The target was an anti-sigma factor antagonist from Actinomycetes: MSPLPIGSGTLREVDVPHDADPGDSAGPAAVPHCAVAESQLGDVRVLTVAGTVDVLTAPQLKAAIAAAAGSSPTAIVVDLTAVEFLASTGMGVLVEAHGQLAPAVRLVVVADGPATSRPLKLVGIANIIDLFSTLDEAVADITG

The starting antibody Fv, with each chain numbered sequentially, was: VH: QVQLQQSGAELVRPGTSVKISCKASGYTNTNSLIGWVKQRPGHGLEWIGDIDLGDGDTNYNEKFKGKATLTADTSSSTAYMQLSSLTSEDSAVYFCATPYGGEEYWGQGTTLTVSS VL: DIQMTQSSSSFSVSLGDRTTITCKASEDIGTYYAWFQQKPGNAPRLLISGLFPSQTGVPSRFSGSGSGKDYTLSITSLQTEDVATYYCQQSSKTTWTFGGGTKLEIK

Predicted starting complex, target first:
Amino acid sequence: MSPLPIGSGTLREVDVPHDADPGDSAGPAAVPHCAVAESQLGDVRVLTVAGTVDVLTAPQLKAAIAAAAGSSPTAIVVDLTAVEFLASTGMGVLVEAHGQLAPAVRLVVVADGPATSRPLKLVGIANIIDLFSTLDEAVADITG
Amino acid sequence: QVQLQQSGAELVRPGTSVKISCKASGYTNTNSLIGWVKQRPGHGLEWIGDIDLGDGDTNYNEKFKGKATLTADTSSSTAYMQLSSLTSEDSAVYFCATPYGGEEYWGQGTTLTVSS
Amino acid sequence: DIQMTQSSSSFSVSLGDRTTITCKASEDIGTYYAWFQQKPGNAPRLLISGLFPSQTGVPSRFSGSGSGKDYTLSITSLQTEDVATYYCQQSSKTTWTFGGGTKLEIK
């Protein structure tokens, strides 16, 4: 009947969720996740990044850029529109990749939000790596 | 070469407003922020806020909301800072600065003296 | 806001000696740090950036390091033109915050 061993008084809420515990404690962990998907638009490679880019996940972004660069594209677009957090390690990956790829492969970034475009502008990266508000703008500039 | 040129020194009375300009030259794109920094004698550097020259987006230090208003004229690459309801605590040198390409460029400073 | 603390307000150092200036951040700022030099009557000048370690026109005797909350500026072989006030800065978390400054003087 009542799963909660709580007294009467005010235990209204419910008592108790405490009943479901043990084997079910394996629910999703709050671990930072970064997903990078590559797509292609002609000679342009687009990396769609989602989630968190920090010290633990920045290597995934670095690897994705290196893989995209392996086909010698005209440009790589790093689309950060779905990124929720961009740490300095992720910015370091972008700066390093730009320095290794330019001028043979153009690296540009798509970002429009306080988690991404503001930090990039505040540290001055947006002046050396072209920053666009939308993917369409970036592609238009590259192919234009 | 990026350069920032600020308007000249100002001597004003308490309770008035003043507008300081910062003209940028040598820019090759519109994704640059112009930051504003206050320095009083005997005090360090305080960030007031910044404005994006391209889209006019602003960010303020909470301490300066209501005191400072940042605007920009994209066509002339000029940022402006208006300081309102001036008091003697506003007497300072004000710098504009821009992070650009891994470097930072600073204006020469504008001295503001608020004197009764 | 992230606070940047420079505990020493001044140092006296002999020409040719090495000195370090320290700065403590109230939280981990990673590579989002910088060091500025300011001489009287001039604007601050960027010397060291954690994110952009190569800075044009900065003598190699200046170097910066740090991790977590503790950051240092090192000056080897001090020269007379190095007499100035030095500020640390953070640019993490969408704001700029400066330390209180450390004035470097010659003995």
């Amino acid at each position: 009947m009542s799963p909660l061993p709580i007294g009467s008084g005010t235990l209204r809420e419910v008592d108790v969720p405490h009943d479901a515990d043990p084997g079910d404690s394996a629910g999703p962990a709050a671990v930072p996740h970064c997903a990078v998907a590559e797509s292609q638009l002609g000679d342009v490679r687009v990396l769609t990044v989602a989630g968190t880019v920090d010290v633990l996940t920045a290597p995934q972004l670095k690897a994705a850029i290196a893989a995209a660069a392996g086909s010698s594209p005209t440009a790589i677009v790093v689309d950060l529109t779905a990124v929720e957090f961009l740490a300095s390690t992720g910015m370091g990956v972008l700066v390093e990749a730009h320095g290794q790829l330019a001028p043979a492969v153009r690296l540009v970034v798509v970002a429009d939000g306080p988690a991404t475009s503001r930090p990039l502008k505040l540290v001055g990266i947006a002046n050396i790596i072209d920053l666009f508000s939308t993917l369409d703008e970036a592609v238009a500039d590259i192919t234009g | 070469q990026v350069q920032l040129q600020q308007s000249g020194a100002e001597l004003v009375r308490p309770g008035t407003s003043v507008k300081i300009s910062c003209k940028a030259s040598g820019y090759t794109n519109t994704n640059s922020l112009i930051g504003w920094v206050k320095q009083r004698p005997g005090h360090g550097l305080e960030w007031i806020g910044d404005i994006d020259l391209g889209d006019g987006d602003t960010n303020y230090n909470e301490k300066f909301k209501g005191k400072a208003t940042l605007t920009a004229d994209t066509s002339s690459s000029t940022a402006y800072m208006q300081l309102s309801s001036l008091t003697s605590e506003d007497s300072a040198v004000y710098f504009c600065a821009t992070p650009y390409g891994g470097e930072e460029y600073w204006g020469q400073g504008t001295t503001l003296t608020v004197s009764s | 806001d992230i606070q940047m603390t420079q505990s020493s307000s001044s140092f006296s150092v002999s020409l040719g000696d090495r000195t370090t200036i320290t700065c403590k951040a109230s939280e981990d700022i990673g590579t989002y740090y910088a060091w500025f030099q300011q001489k009287p009557g001039n604007a601050p000048r960027l010397l060291i950036s954690g994110l952009f370690p190569s800075q044009t026109g900065v003598p190699s005797r200046f170097s910066g390091s740090g991790s977590g909350k503790d950051y240092t500026l090192s000056i080897t072989s001090l020269q007379t033109e190095d007499v100035a006030t030095y500020y640390c800065q953070q640019s993490s978390k969408t704001t700029w915050t400066f330390g209180g400054g450390t004035k470097l003087e010659i003995k």

All structures and binding effects described here were computed, and none were measured.

## Light-chain L51G

In the starting design, which served as the first template, light-chain Leu51 of CDR-L2 rested against the target's Val123. With glycine there, the mutant was predicted to bind worse. The pose shifted, Gly51 only grazed target Ser88 and Thr89, and light-chain Tyr32 lost its hold on Ser88. Removing the side chain probably took away a hydrophobic support for this side of the interface.

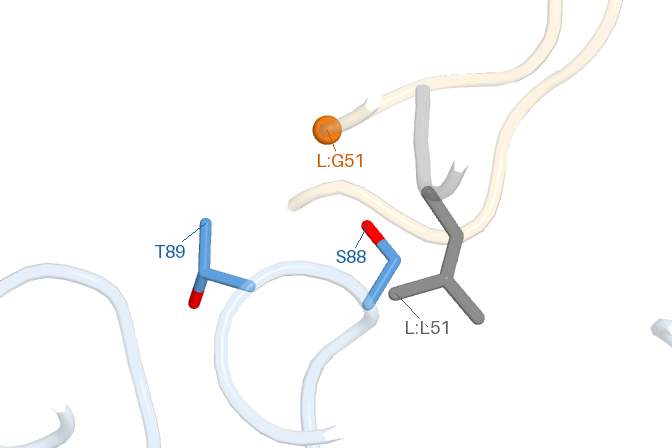
Light-chain L51G is shown near target Ser88 and Thr89, with the old binder laid onto the new pose, the old side chain gray, the new residue orange and target residues blue. Throughout, dashed lines are the polar contacts of just the one model drawn; the discussion ignores those that don't recur across predictions.

## Heavy-chain L33Y

Heavy-chain Leu33, in CDR-H1, lay against target Lys121 and Leu122. Tyrosine left predicted affinity about the same, and the template was kept. In a shifted pose, the ring touched Lys121 but not Leu122. Heavy-chain Asp50 lost its salt bridge to target Arg118, while CDR-H3 gained packing on Val123 and Ile128, so gains and losses may have cancelled.

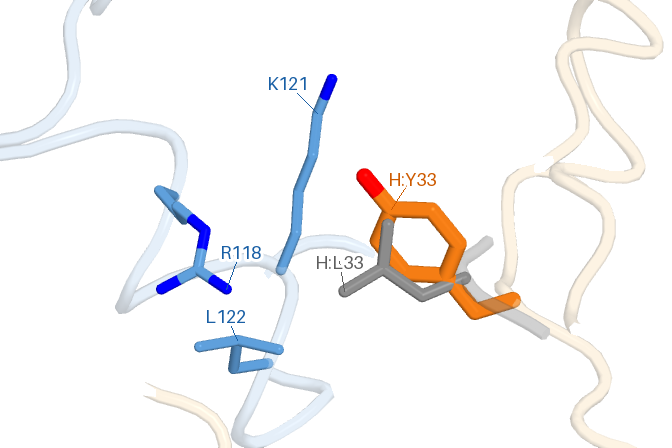
Heavy-chain L33Y is shown with target Arg118, Lys121 and Leu122.

## Light-chain T95I

Light-chain Thr95, in CDR-L3, only brushed target Leu122. The isoleucine mutant was predicted to bind about as well as the template and was not retained. Ile95 made equally little contact, suggesting that the added hydrophobic surface had little to reach.

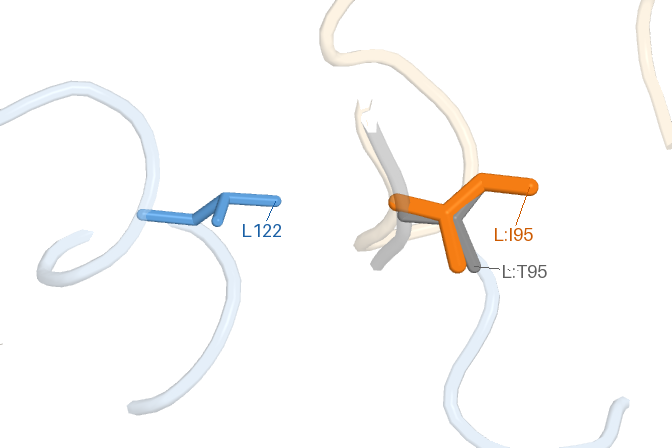
Light-chain T95I is shown beside target Leu122.

## Heavy-chain S32T/L33Y

This mutant paired the tyrosine at heavy-chain position 33 with threonine in place of Ser32, which had hydrogen-bonded to target Asn127. Predicted affinity fell. Thr32 scarcely reached Asn127, Tyr33 kept Leu122 but not Lys121, and the shifted pose lost the salt bridges from heavy-chain Asp50 to target Arg118 and from Asp55 to Lys121. Since L33Y alone had been neutral, the branched threonine was the likely cause, either by itself or alongside the tyrosine.

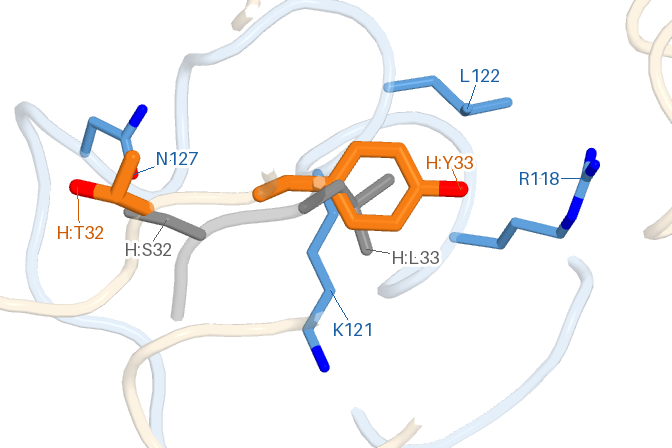
Heavy-chain S32T/L33Y is shown with target Arg118, Lys121, Leu122 and Asn127.

## Heavy-chain S32N/light-chain F52L

Heavy-chain Ser32, the partner of target Asn127, became asparagine, while light-chain Phe52, which covered target Val95 and Ile128 from CDR-L2, became leucine. Predicted binding hardly changed, so the template stayed. Asn32 preserved the hydrogen bond, and Leu52 settled on target Val123 as the pose moved. Each replacement retained the polar or hydrophobic character of its site, which may explain the tolerance, although their separate effects were unknown.

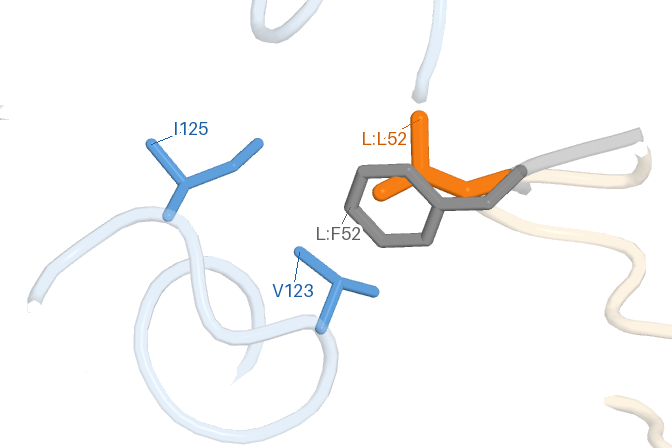
Light-chain F52L is shown with target Val123 and Ile125, the old binder laid onto the new pose.

## Light-chain T31L

Light-chain Thr31, in CDR-L1, made only glancing contact with target Ser88. With leucine, predicted affinity rose, and this mutant became the template. Leu31 packed against Ser88 and hydrogen-bonded to it through its own backbone, although heavy-chain Asp55 lost its salt bridge to target Lys121. The longer side chain probably seated the loop more closely on this helical part of the target.

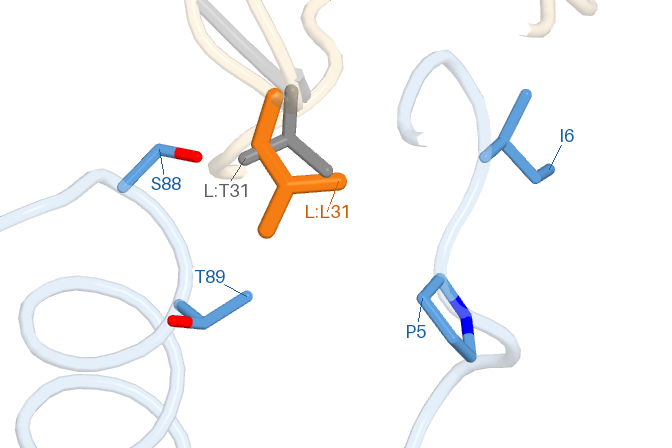
Light-chain T31L is shown with target Pro5, Ile6, Ser88 and Thr89, the old binder laid onto the new pose.

## Light-chain L31R

The newly placed light-chain Leu31, with its packing and backbone bond to target Ser88, was exchanged for arginine. Predicted affinity held steady, and leucine remained. Arg31 kept both interactions and added a salt bridge to target Glu96. Its aliphatic stem presumably stood in for leucine, while the ion pair may have repaid little more than the cost of shedding water.

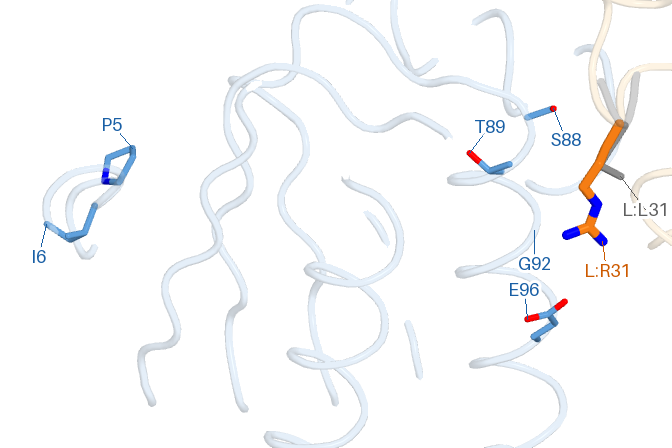
Light-chain L31R is shown with target Pro5, Ile6, Ser88, Thr89, Gly92 and Glu96.

## Heavy-chain D50A

Heavy-chain Asp50, in CDR-H2, formed a salt bridge with target Arg118. The alanine mutant was predicted to bind worse. Arg118 found hydrogen bonds to the Ala50 backbone and to heavy-chain Asn59, but these neutral partners apparently could not replace a carboxylate.

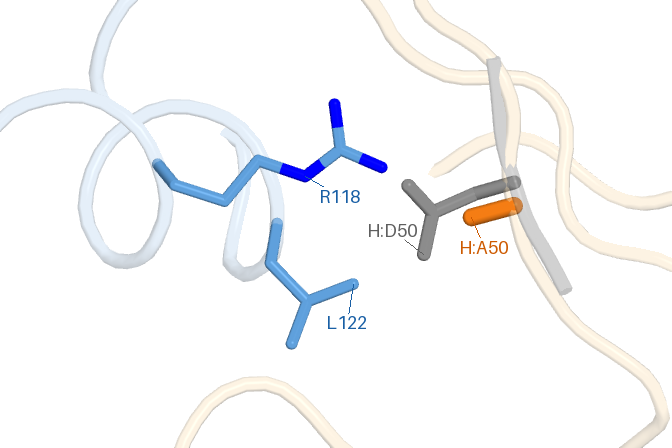
Heavy-chain D50A is shown with target Arg118 and Leu122.

## Light-chain L51R

In this template, light-chain Leu51 touched both Met91 and Val123 of the target. Arginine made predicted affinity fall sharply. Arg51 kept only Val123, and the pose shifted, separating light-chain Leu31 from target Ser88 and breaking the backbone bond between heavy-chain Gly101 and target Gly124. Taken with the glycine mutant, this suggested a site that needed filling with nonpolar bulk and accommodated a long, charged side chain poorly.

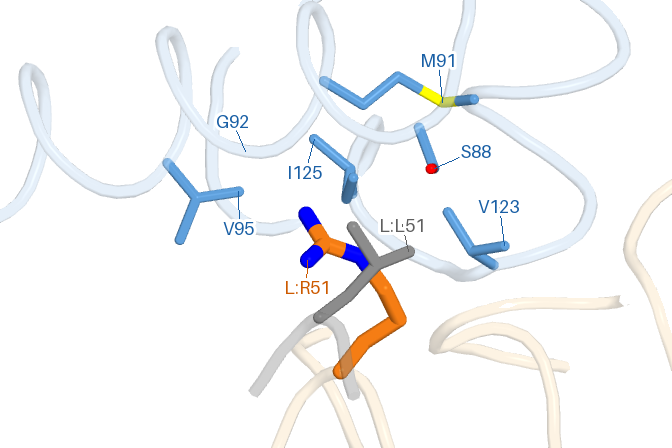
Light-chain L51R is shown with target Ser88, Met91, Gly92, Val95, Val123 and Ile125.

## Light-chain T94N

Light-chain Thr94, in CDR-L3, lay against target Arg118 and Pro119, with its backbone hydrogen-bonded to the arginine. The asparagine mutant was predicted to bind better and became the template. Asn94 retained both packing contacts but lost the hydrogen bond, and two heavy-chain packing contacts also disappeared. The contacts did not explain the gain.

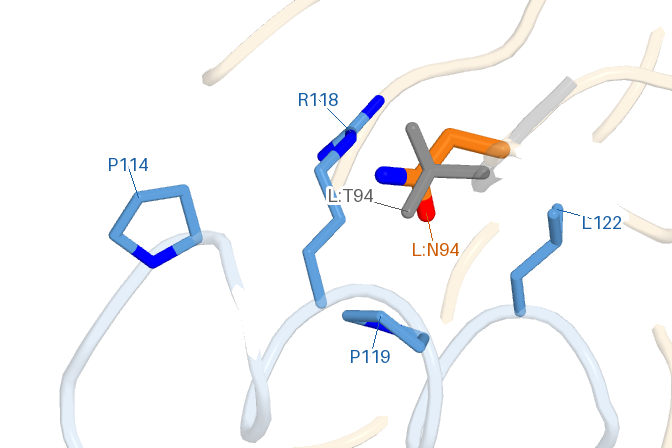
Light-chain T94N is shown with target Pro114, Arg118, Pro119 and Leu122.

## Light-chain N94Y

Light-chain Asn94, resting on target Arg118 and Pro119, was then changed to tyrosine. This mutant was predicted to bind far worse. Tyr94 touched Pro119 but no longer Arg118, and heavy-chain Asn31 and Pro99 lost contacts with target Ala126 and Asn127, respectively. The ring was probably too large for a place that had accepted threonine and asparagine.

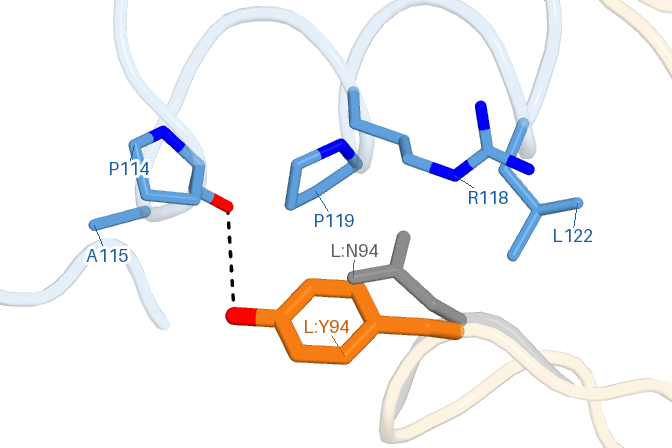
Light-chain N94Y is shown with target Pro114, Ala115, Arg118, Pro119 and Leu122.

## Light-chain L31I

Light-chain Leu31, still packed and hydrogen-bonded to target Ser88, was replaced by its isomer isoleucine. Predicted affinity fell steeply. Ile31 made no stable contact, and in the shifted pose light-chain Leu51 and Phe52 came away from target Met91 and Val95, respectively. Shape seemed to matter: isoleucine, like the original threonine, branches at the beta carbon, whereas leucine and arginine leave more room near the backbone.

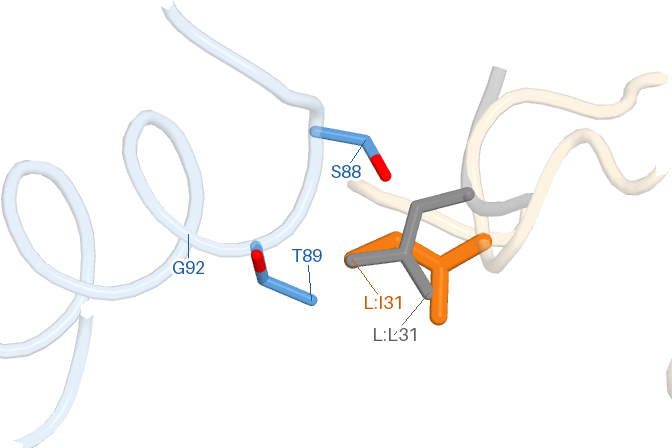
Light-chain L31I is shown with target Ser88, Thr89 and Gly92.

## Heavy-chain D50N

Heavy-chain Asp50, the salt-bridge partner of target Arg118, was changed to the similarly shaped asparagine. Predicted affinity fell. Asn50 offered Arg118 only a hydrogen bond, and heavy-chain Pro99 lost its contacts with target Leu122 and Asn127. With both neutral replacements faring worse, the negative charge itself appeared to be important.

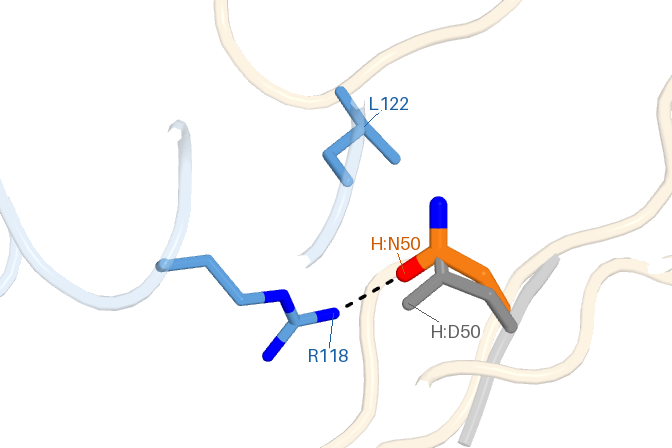
Heavy-chain D50N is shown with target Arg118 and Leu122.

## Heavy-chain N31Y

Heavy-chain Asn31, in CDR-H1, sat against target Ala126. With tyrosine, the design was predicted to bind worse. Tyr31 nevertheless spread across target Lys121, Ala126 and Asn127 and hydrogen-bonded to the backbones of the latter two. Neighboring heavy-chain Ser32 lost its bond to Asn127, which may have contributed, but the contacts gave no clear explanation.

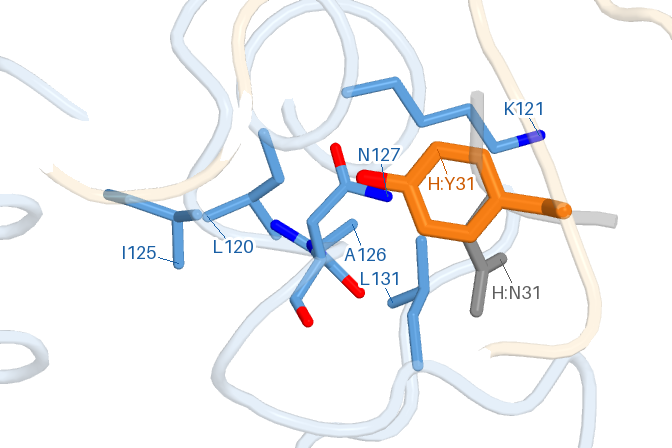
Heavy-chain N31Y is shown with target Leu120, Lys121, Ile125, Ala126, Asn127 and Leu131.

## Heavy-chain T30K/light-chain Y32L

Heavy-chain Thr30, in CDR-H1, had no stable target contact, while light-chain Tyr32, in CDR-L1, touched target Ser88, Met91 and Val123. With lysine and leucine in their respective places, predicted affinity rose, and both changes entered the template. Lys30 just reached target Leu131 and Phe132, and Leu32 kept Ser88 and Met91 but gave up Val123. Heavy-chain Gly101 traded its backbone bond with target Gly124 for one with Asn127. The pair may have let the loops settle more comfortably, but neither change was tested alone, so neither could be credited.

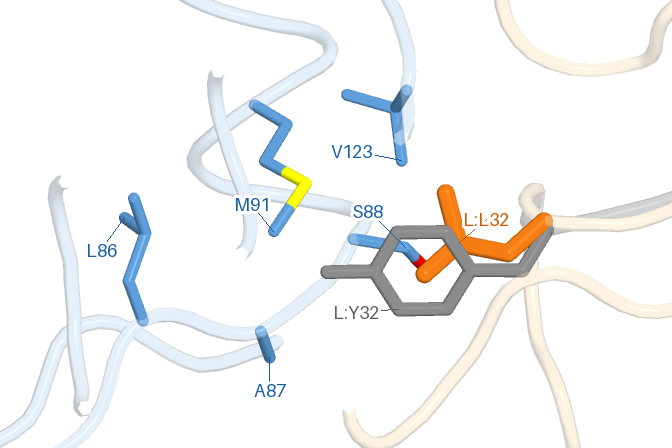
Light-chain Y32L is shown with target Leu86, Ala87, Ser88, Met91 and Val123.

## Light-chain S91T

Light-chain Ser91, in CDR-L3, skimmed target Leu122 and Val123. Threonine made no appreciable difference to predicted affinity, and serine was kept. Thr91 touched the same residues just as lightly, so its extra methyl group seemed neither to fill a gap nor to clash.

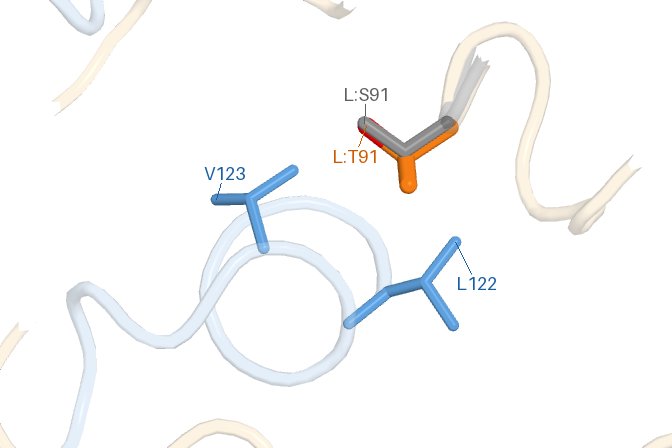
Light-chain S91T is shown with target Leu122 and Val123.

## Light-chain L31N

Light-chain Leu31, anchored on target Ser88 by packing and a backbone bond, was changed to asparagine. The mutant was predicted to bind worse. Asn31 only grazed target Ser88 and Gly92, and the hydrogen bond was gone. Asparagine lacks a beta branch too, so avoiding one was apparently insufficient without the nonpolar length shared by leucine and arginine.

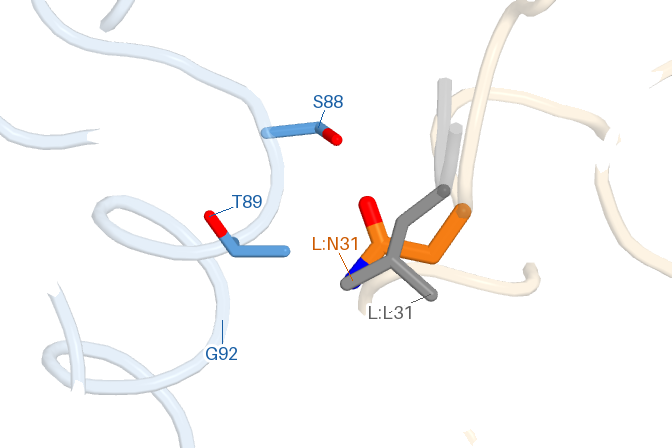
Light-chain L31N is shown with target Ser88, Thr89 and Gly92.

## What the target favors

The best design carried heavy-chain T30K and light-chain T31L/Y32L/T94N. It was predicted to bind far better than the starting design, with a confidently modelled interface.

Its sequence was: VH: QVQLQQSGAELVRPGTSVKISCKASGYTNKNSLIGWVKQRPGHGLEWIGDIDLGDGDTNYNEKFKGKATLTADTSSSTAYMQLSSLTSEDSAVYFCATPYGGEEYWGQGTTLTVSS VL: DIQMTQSSSSFSVSLGDRTTITCKASEDIGLLYAWFQQKPGNAPRLLISGLFPSQTGVPSRFSGSGSGKDYTLSITSLQTEDVATYYCQQSSKNTWTFGGGTKLEIK

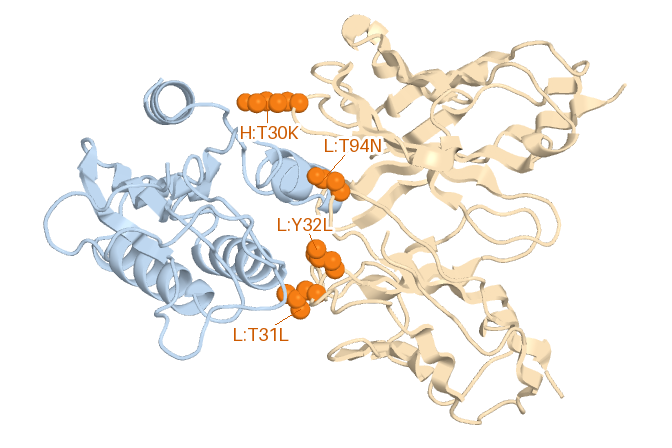
The whole final complex is shown with the target pale blue, the binder pale orange and the side chains that differ from the start as orange spheres.

The predictions favored hydrophobic light-chain side chains over the target's helical surface, with Leu32 on Ser88 and Met91, Leu51 on Met91 and Val123, Phe52 on Val95, Ile125 and Ile128, and the untested Trp96 on Leu122. Light-chain position 31, facing target Ser88, did best with leucine or arginine, which both offer nonpolar length without a beta branch. Beside target Arg118 and Pro119, light-chain position 94 preferred a compact asparagine.

On the heavy chain, the predictions favored a negative charge at position 50 opposite target Arg118. Heavy-chain Asp57 also paired with that arginine, Asp52 paired with Lys121, and Leu33 lay against both basic residues and Leu122. Heavy-chain Asn31 bonded to the backbone of target Leu131, while CDR-H3 held Asn127 through backbone hydrogen bonds and the packing of Tyr100.

The predictions argued against neutralizing heavy-chain Asp50, emptying or charging light-chain position 51, placing threonine, isoleucine or asparagine at light-chain position 31, and putting tyrosine at light-chain position 94 or heavy-chain position 31. Overall, they favored well-fitting shapes and a preserved charge pair at Arg118, while extra contacts alone did not reliably raise predicted affinity.